A patch made of hydrophobic side chains, exposed backbone and acidic groups asks several things of a binder at once: it must cover the greasy surface without crowding it, and find partners for the polar groups it takes out of water. Here such a patch lay on a universal stress protein from Roseobacteraceae, and the binder was a nanobody of 114 residues. Every verdict on binding below is a prediction drawn from a modelled interface, and neither structures nor outcomes were measured.

Target sequence: MFKNILLPVDIEHPESWAKSLPMAVELAGTTGTLHLLGVVHDIGSAWVAQSLPRDFEATSLQMMKTRLKELAAQELPQDLSVKTHVGHGHIAERILMMADSVGADLIVIAALHSDDLRTLMVGSNSGKVVRHAKIPVLTVR

Starting nanobody: QVQLQESGGGLVQAGGSLRLSCAASGSISSSLVMGWYRQAPGKQREFVAISIKDSTAYAGSVKGRFTISRDNAKNTVYLQMNSLEPEDTAVYYCNVGQKKVEYWGQGTQVTVSA

Predicted complex (target, then binder):
């Protein structure tokens, strides 16, 4: 079993975590810690970014943190060690950096495709994570 | 209780192949996690591969050379080991988990000669 499991989630798309969450719980066993990560994607256009409120990034990160804590409370066993993390930037890069930061020994990531806004979904980044991770990656389909 | 029966180890020359198997019996649930660990002399036991439902993960040192597979009807997990290197020499342990309880096989020796 694993000691520190990183589970990136796309909080707006339950298919990114519905199958992988129970698997990660089993793999953590009684002594492992599950690390939930939500990534707020970078705004790719500078003129679009200028149109947003000045506190948009901070507000987005706080909303993500709150949603992750709610997900953990609602879906995870009470006796599981769980930590929640937020990041801002490119999804695959933030996943890999967080895995290093928390000392993860496994990444569990959904490998889903959707037709809309693919760059905002965790699953669409699974190939980049698999290619660049220095630890095992469990790809959930 | 879950009982494990491992087989398939042995001596092989570098570049060769072996296939390990591990059959689980007893009180088996549908959420059985099955995998392989190994321990070389003087080293800590390390992760090799794991299978849960239709998903797999591998240690970086074996990715592309080893393939884990399972037969759920028989509750048996396999490890196909190709392109074996002397560094792969170790005792290989079947590891099985369900309902947060782990079970370990007794281990099978794999020896890869230069």
């Amino acid at each position: 079993m694993f000691k520190n499991i990183l589970l990136p989630v796309d909080i707006e798309h339950p298919e990114s975590w519905a199958k992988s969450l129970p698997m990660a719980v089993e793999l953590a066993g009684t002594t492992g810690t599950l690390h939930l990560l939500g990534v707020v994607h970078d705004i790719g256009s500078a003129w679009v970014a200028q149109s947003l409120p000045r506190d948009f990034e901070a507000t987005s990160l706080q909303m993500m943190k709150t949603r992750l804590k709610e997900l953990a409370a609602q879906e995870l066993p009470q006796d599981l060690s769980v930590k929640t993390h937020v990041g801002h930037g490119h999804i695959a890069e933030r996943i890999l950096m967080m895995a290093d930061s928390v000392g993860a020994d496994l990444i569990v990531i959904a490998a889903l495709h959707s037709d809309d806004l693919r760059t905002l979904m965790v699953g669409s980044n699974s190939g980049k994570v698999v290619r660049h991770a220095k630890i095992p990656v469990l790809t959930v389909r | 209780q879950v009982q494990l029966q491992e087989s398939g180890g042995g001596l092989v020359q570098a570049g060769g192949s072996l296939r390990l198997s591990c059959a689980a019996s007893g009180s088996i649930s549908s959420s059985l996690v099955m995998g392989w660990y190994r321990q070389a002399p003087g080293k800590q036991r390390e992760f090799v591969a794991i299978s849960i439902k239709d998903s797999t993960a591998y240690a970086g040192s074996v990715k592309g050379r080893f393939t884990i597979s399972r037969d759920n009807a028989k509750n048996t997990v396999y490890l196909q080991m190709n392109s074996l290197e002397p560094e792969d020499t170790a005792v290989y342990y079947c590891n099985v988990g369900q309902k947060k309880v782990e079970y370990w096989g007794q281990g099978t020796q794999v020896t890869v000669s230069a």

Numbering runs sequentially along each chain, not by an antibody scheme. In the starting model, the nanobody's V33 (CDR1), F47 (framework) and CDR2 residues I50, I52, K53, S55 and A57 together covered the target's F2, helical M23 and L27, P136 and strand residue L138. Binder Y37 and E102 hydrogen-bonded to the backbone of target M1, and binder K100 formed a salt bridge with target D79. Each mutant was built on the reference, meaning the best design so far, and compared with it.

With Q98Y, predicted binding came out about equal to the reference. This CDR3 glutamine had only grazed target E26, and the tyrosine made no lasting contact, so the ring apparently found nothing to cover. The substitution was not kept.

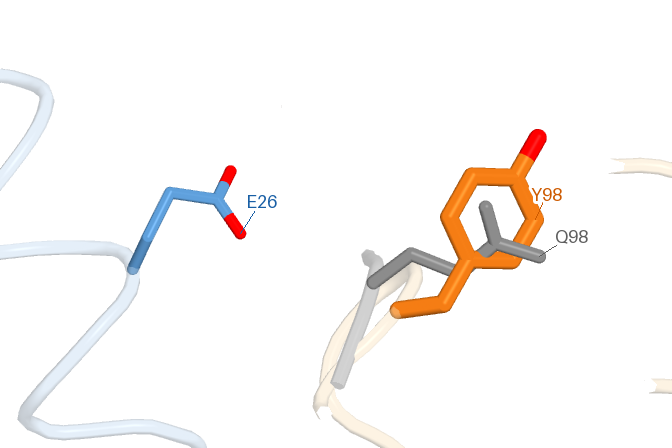
Q98Y beside target E26, with the old side chain in gray, the new one in orange and target residues in blue, as in all the close-ups. These views use one predicted model apiece and draw its polar contacts as dashes; the description keeps to bonds found in a majority of the models.

It seemed that E102M left predicted affinity lower. The CDR3 glutamate had both rested against target M1 and hydrogen-bonded to its backbone, whereas methionine kept only the packing. A backbone hydrogen bond appeared between binder K100 and target E26, but presumably did not make up for losing the carboxylate's bond at the target's N-terminus.

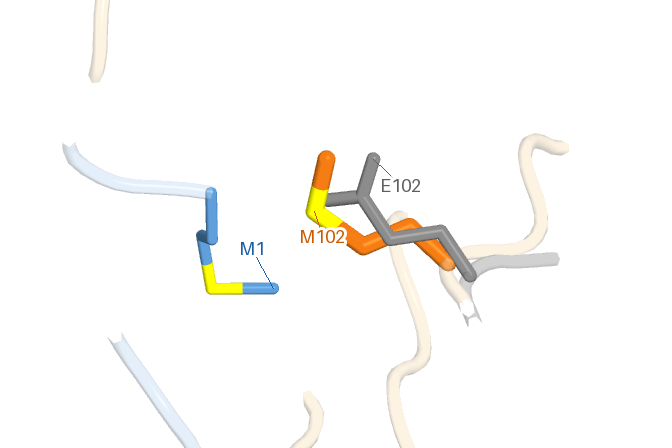
E102M with target M1.

A57V raised a flag for a possible loss of affinity in the model. The CDR2 alanine had lain against target L138, and valine reached P136 and V137 as well. Nearby binder S55, however, lost both its contact with L138 and its hydrogen bond to the backbone of target T139. The branched side chain may have propped the loop away from the strand.

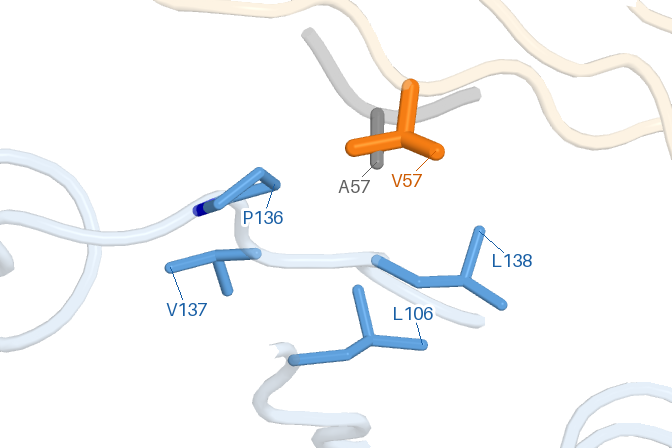
A57V with target L106, P136, V137 and L138.

The predicted affinity of K53M+S55W came out far behind the reference. In CDR2, K53 had leaned on target M23, while S55 had sat against L138 and bonded to T139. The mutant could not be placed reliably on the target, leaving no new contacts to read. Tryptophan may have been too large to fit beside the strand, though the two substitutions were not separated.

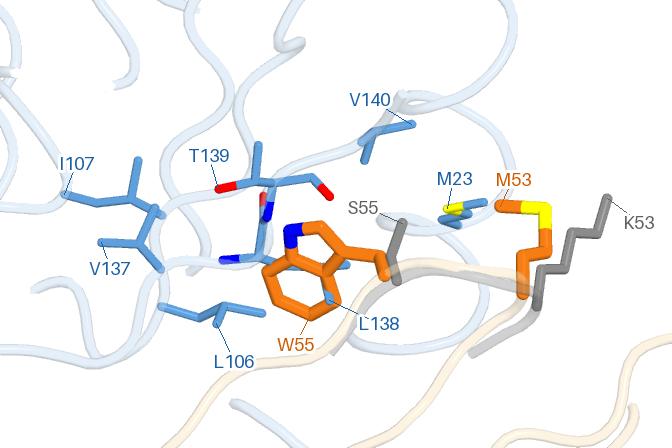
K53M+S55W laid onto the earlier design's pose, with target residues including M23, L138 and T139.

As for S55A, predicted binding improved. Alanine kept the contact with target L138 and gave up the hydrogen bond to the T139 backbone. A hydroxyl has to shed water to make such a bond, so a methyl group beside a leucine may have been the better bargain in this setting. S55A became the reference.

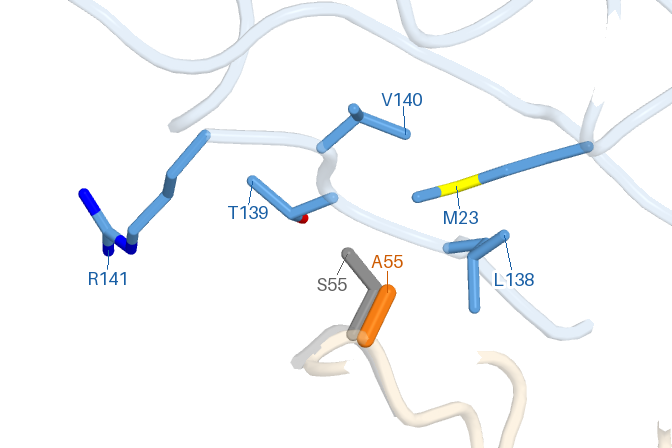
S55A with target M23, L138, T139, V140 and R141.

With S31A+I50W, binding was predicted to be far weaker than for the reference. S31 in CDR1 had only brushed target E26, but I50 in CDR2 had been seated against target F2 and L27. No dependable binding arrangement emerged. An indole crowding that hydrophobic contact seemed the likelier cause, although it was not tested alone.

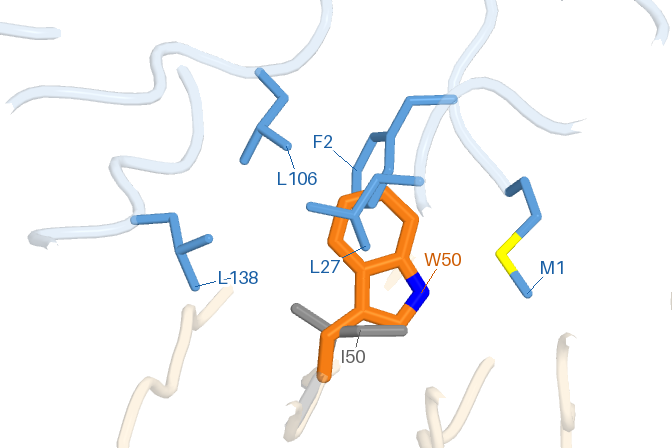
I50W, from S31A+I50W, laid onto the earlier design's pose, with target M1, F2, L27, L106 and L138.

A55P appeared to leave predicted affinity far lower. Where alanine had touched target L138, the proline mutant had no trustworthy position on the target. Proline is also nonpolar, but it restricts the backbone and removes an amide hydrogen, which may have distorted CDR2.

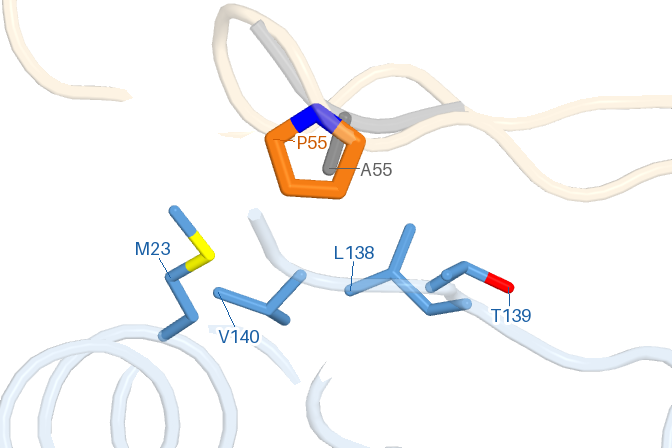
A55P laid onto the earlier design's pose, with target M23, L138, T139 and V140.

T56S+G97A was flagged as possibly making no difference to predicted affinity. At CDR2 position 56, serine skimmed target V137, L138 and T139 just as threonine had. In CDR3, alanine turned the glycine's faint touch on target M1 into real packing, but the pair brought no net gain and was not kept.

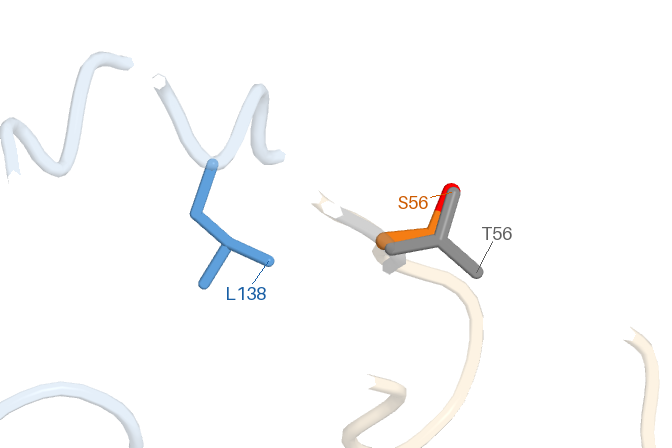
T56S, from T56S+G97A, with target L138.

The computed affinity of S31E+T56D fell behind the reference. Binder position 31 still only grazed target E26, and position 56 stayed at the edge of the V137 to T139 strand, so the contacts did not explain the loss. Repulsion between the new E31 and target E26 was one possibility.

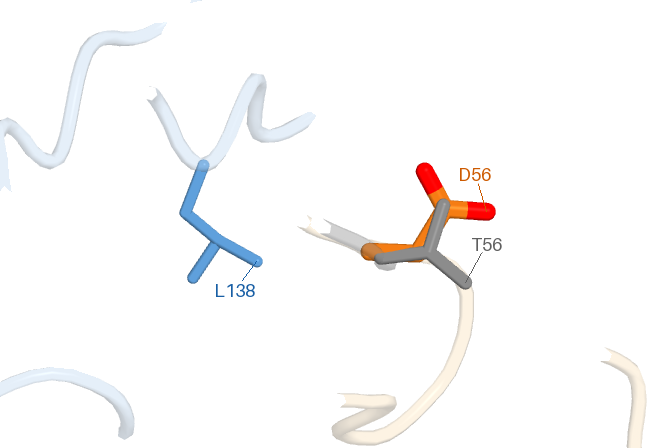
T56D, from S31E+T56D, with target L138.

In the case of A55G+G97I, predicted binding suffered greatly, and the model could not settle on a complex. Glycine removed the methyl that had met target L138 and probably loosened CDR2, while isoleucine put a branched side chain where glycine had lain just within reach of target M1. Either could have been responsible.

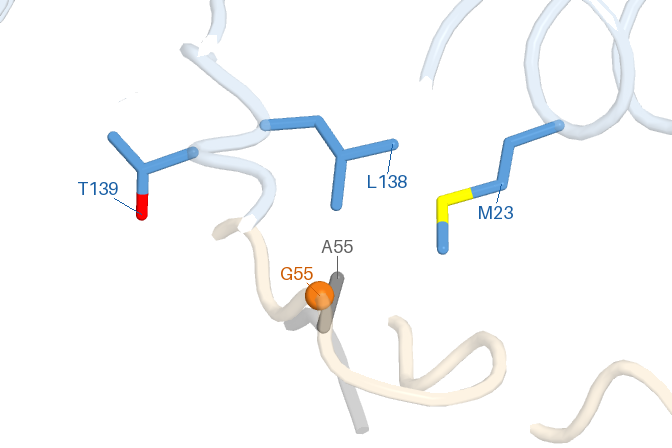
A55G, from A55G+G97I, with target M23, L138 and T139.

With A57H+G97R, predicted binding came out far weaker than for the reference. Both substitutions replaced very small residues, one against target L138 and one near target M1, with large polar ones. The mutant's placement was too uncertain to show contacts. Crowding at 57 would agree with A57V, but the arginine could equally have contributed.

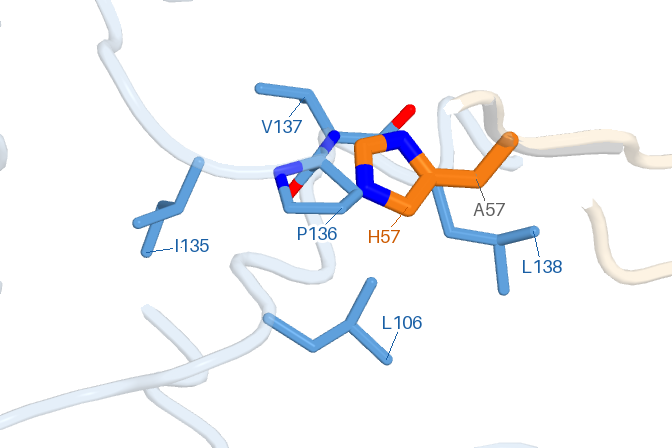
A57H, from A57H+G97R, laid onto the earlier design's pose, with target L106, I135, P136, V137 and L138.

A55Q seemed to leave modelled affinity far lower, again without a credible docked structure. The alanine's compact contact with target L138 was probably hard to reproduce with a long side chain ending in a polar amide. Since this was a single substitution, the loss could be assigned to position 55.

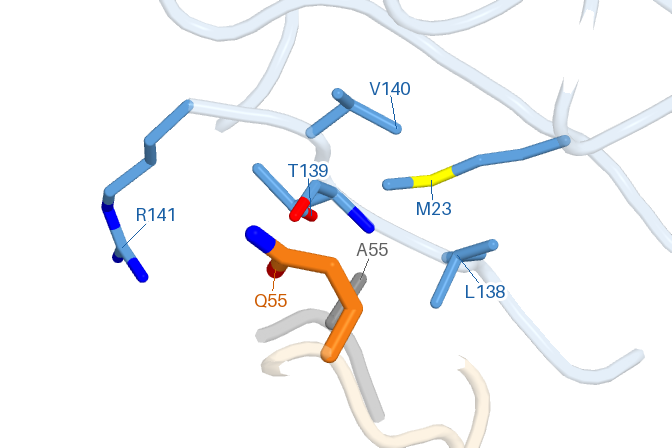
A55Q with target M23, L138, T139, V140 and R141.

T56E+K100R drew a flag for a possible gain in predicted affinity. E56 remained as marginal to the target strand as threonine had been. In CDR3, K100 had lain against target G29 and T30 and paired with D79. Arginine kept all of that, extended the packing to V25 and E26, hydrogen-bonded to the G29 backbone, and bonded through its own backbone to E26. A guanidinium can donate hydrogen bonds in several directions, which suits a helix end with an acid nearby. The contacts thus pointed to R100, although neither substitution was isolated. Both entered the reference.

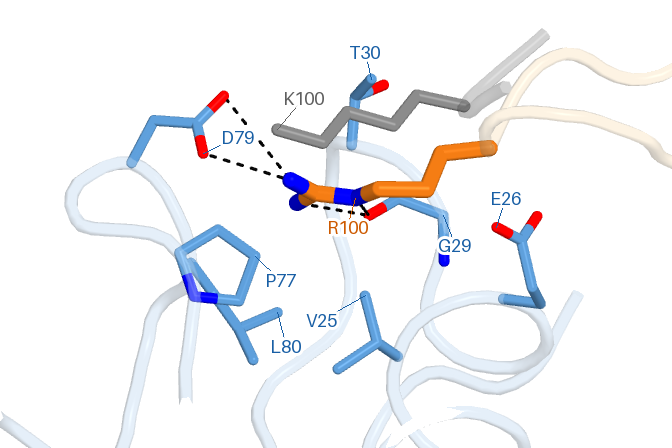
K100R, from T56E+K100R, with target V25, E26, G29, T30, P77, D79 and L80.

The predicted affinity of K99S+R100N came out far behind the reference, and no reliable complex was obtained. Binder K99 had made a backbone hydrogen bond to target E26, and R100 had spanned V25 to T30 while pairing with D79. Asparagine is too short and lacks the charge to do the same, and the pair stripped two positive charges from a loop facing acidic residues.

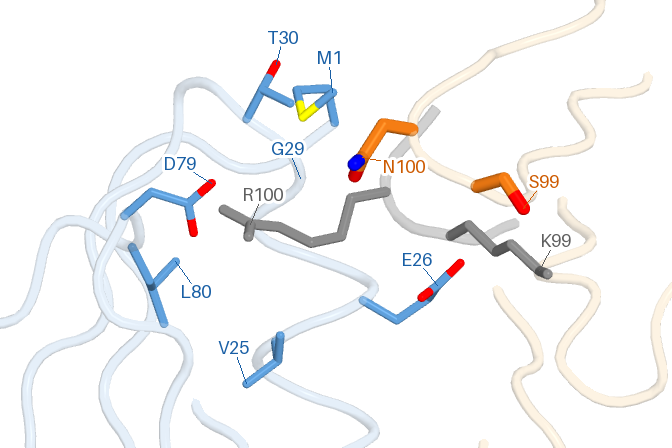
K99S+R100N with target residues including E26, G29, T30 and D79.

On the matter of A55S, predicted binding was essentially unaffected. Serine kept the contact with target L138 and restored the hydrogen bond to the T139 backbone. Alanine's earlier advantage therefore did not reappear in this background, suggesting that small size mattered more than the hydroxyl. The reference retained A55.

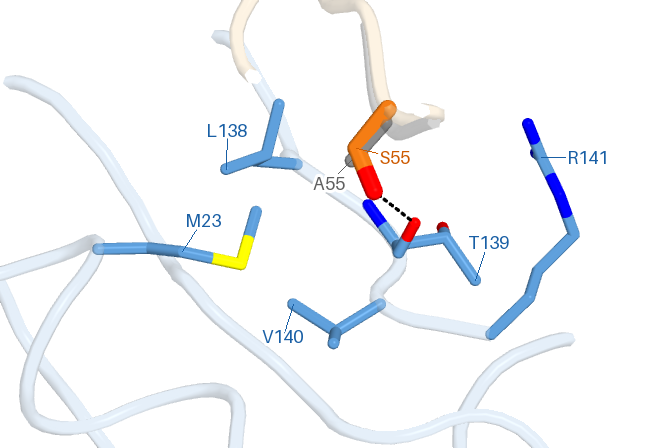
A55S with target M23, L138, T139, V140 and R141.

With L32S+V33A, predicted binding came out stronger than for the reference. Neither CDR1 residue changed its own contacts: position 32 had no consistent partner, and position 33, by now only skirting target E26 and L27, continued to do so. Elsewhere, binder I52 came to rest against target E26 and binder Q98 gained a backbone hydrogen bond to it, while R100 lost its packing there. Trimming CDR1 may have let the neighbouring loops settle around the helix. The pair was carried forward.

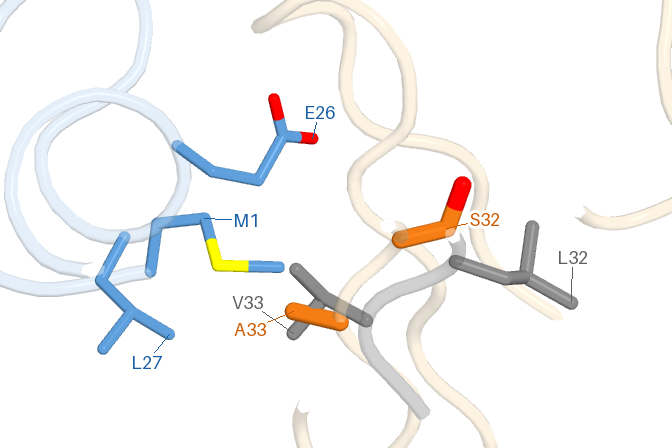
L32S+V33A with target M1, E26 and L27.

It appeared that K99S left predicted affinity where it was. The hydrogen bond to target E26 came from the binder's backbone, so serine made it just as lysine had. This suggested that R100N had driven the earlier loss with K99S+R100N, though the background had since changed. K99 was retained.

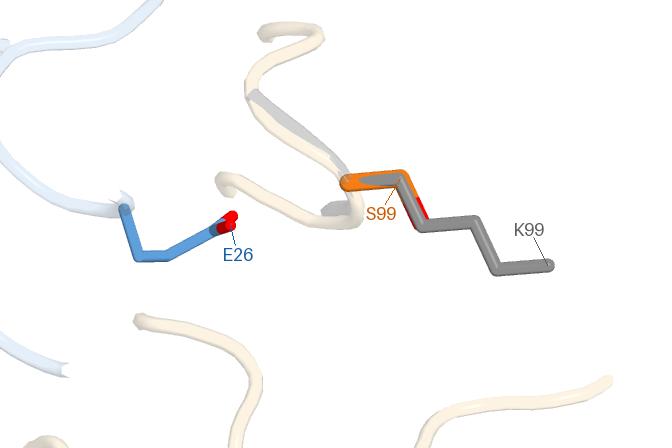
K99S with target E26.

The best design overall was L32S+V33A+S55A+T56E+K100R. It was predicted to bind far better than the starting nanobody, and its interface was modelled with confidence.

Final nanobody: QVQLQESGGGLVQAGGSLRLSCAASGSISSSSAMGWYRQAPGKQREFVAISIKDAEAYAGSVKGRFTISRDNAKNTVYLQMNSLEPEDTAVYYCNVGQKRVEYWGQGTQVTVSA

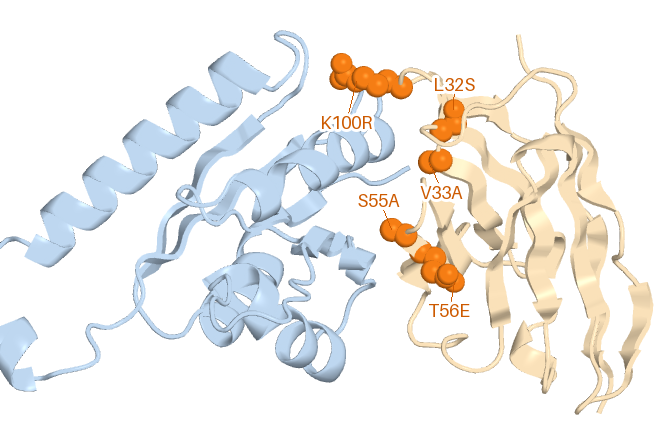
The whole final complex, with the target in pale blue, the binder in pale orange and the side chains that differ from the start as orange spheres.

For this target, the predictions favored a closely fitted hydrophobic face with polar anchors at its edges. Binder F47, I50, I52 and the aliphatic stem of K53 covered target F2, M23, L27, P136 and L138, though only 50 and 53 were varied, and only in pairs. Against L138, the models preferred small residues: alanine or serine at 55 and alanine at 57. Arginine at 100 was the favored partner for target D79 and the G29 backbone, and glutamate at 102 joined Y37 in holding the backbone of target M1. Target E26 was engaged by the CDR3 backbone at 98 to 100, with some side-chain freedom at 98 and 99, and smaller residues at 32 and 33 were favored as a pair.

The predictions argued against proline or glutamine at 55, valine at 57 and loss of the carboxylate at 102. With less certainty, because they came in pairs, they also disfavored tryptophan at 50 or 55, glycine at 55, histidine at 57, large residues at 97, a short neutral residue at 100, and S31E together with T56D.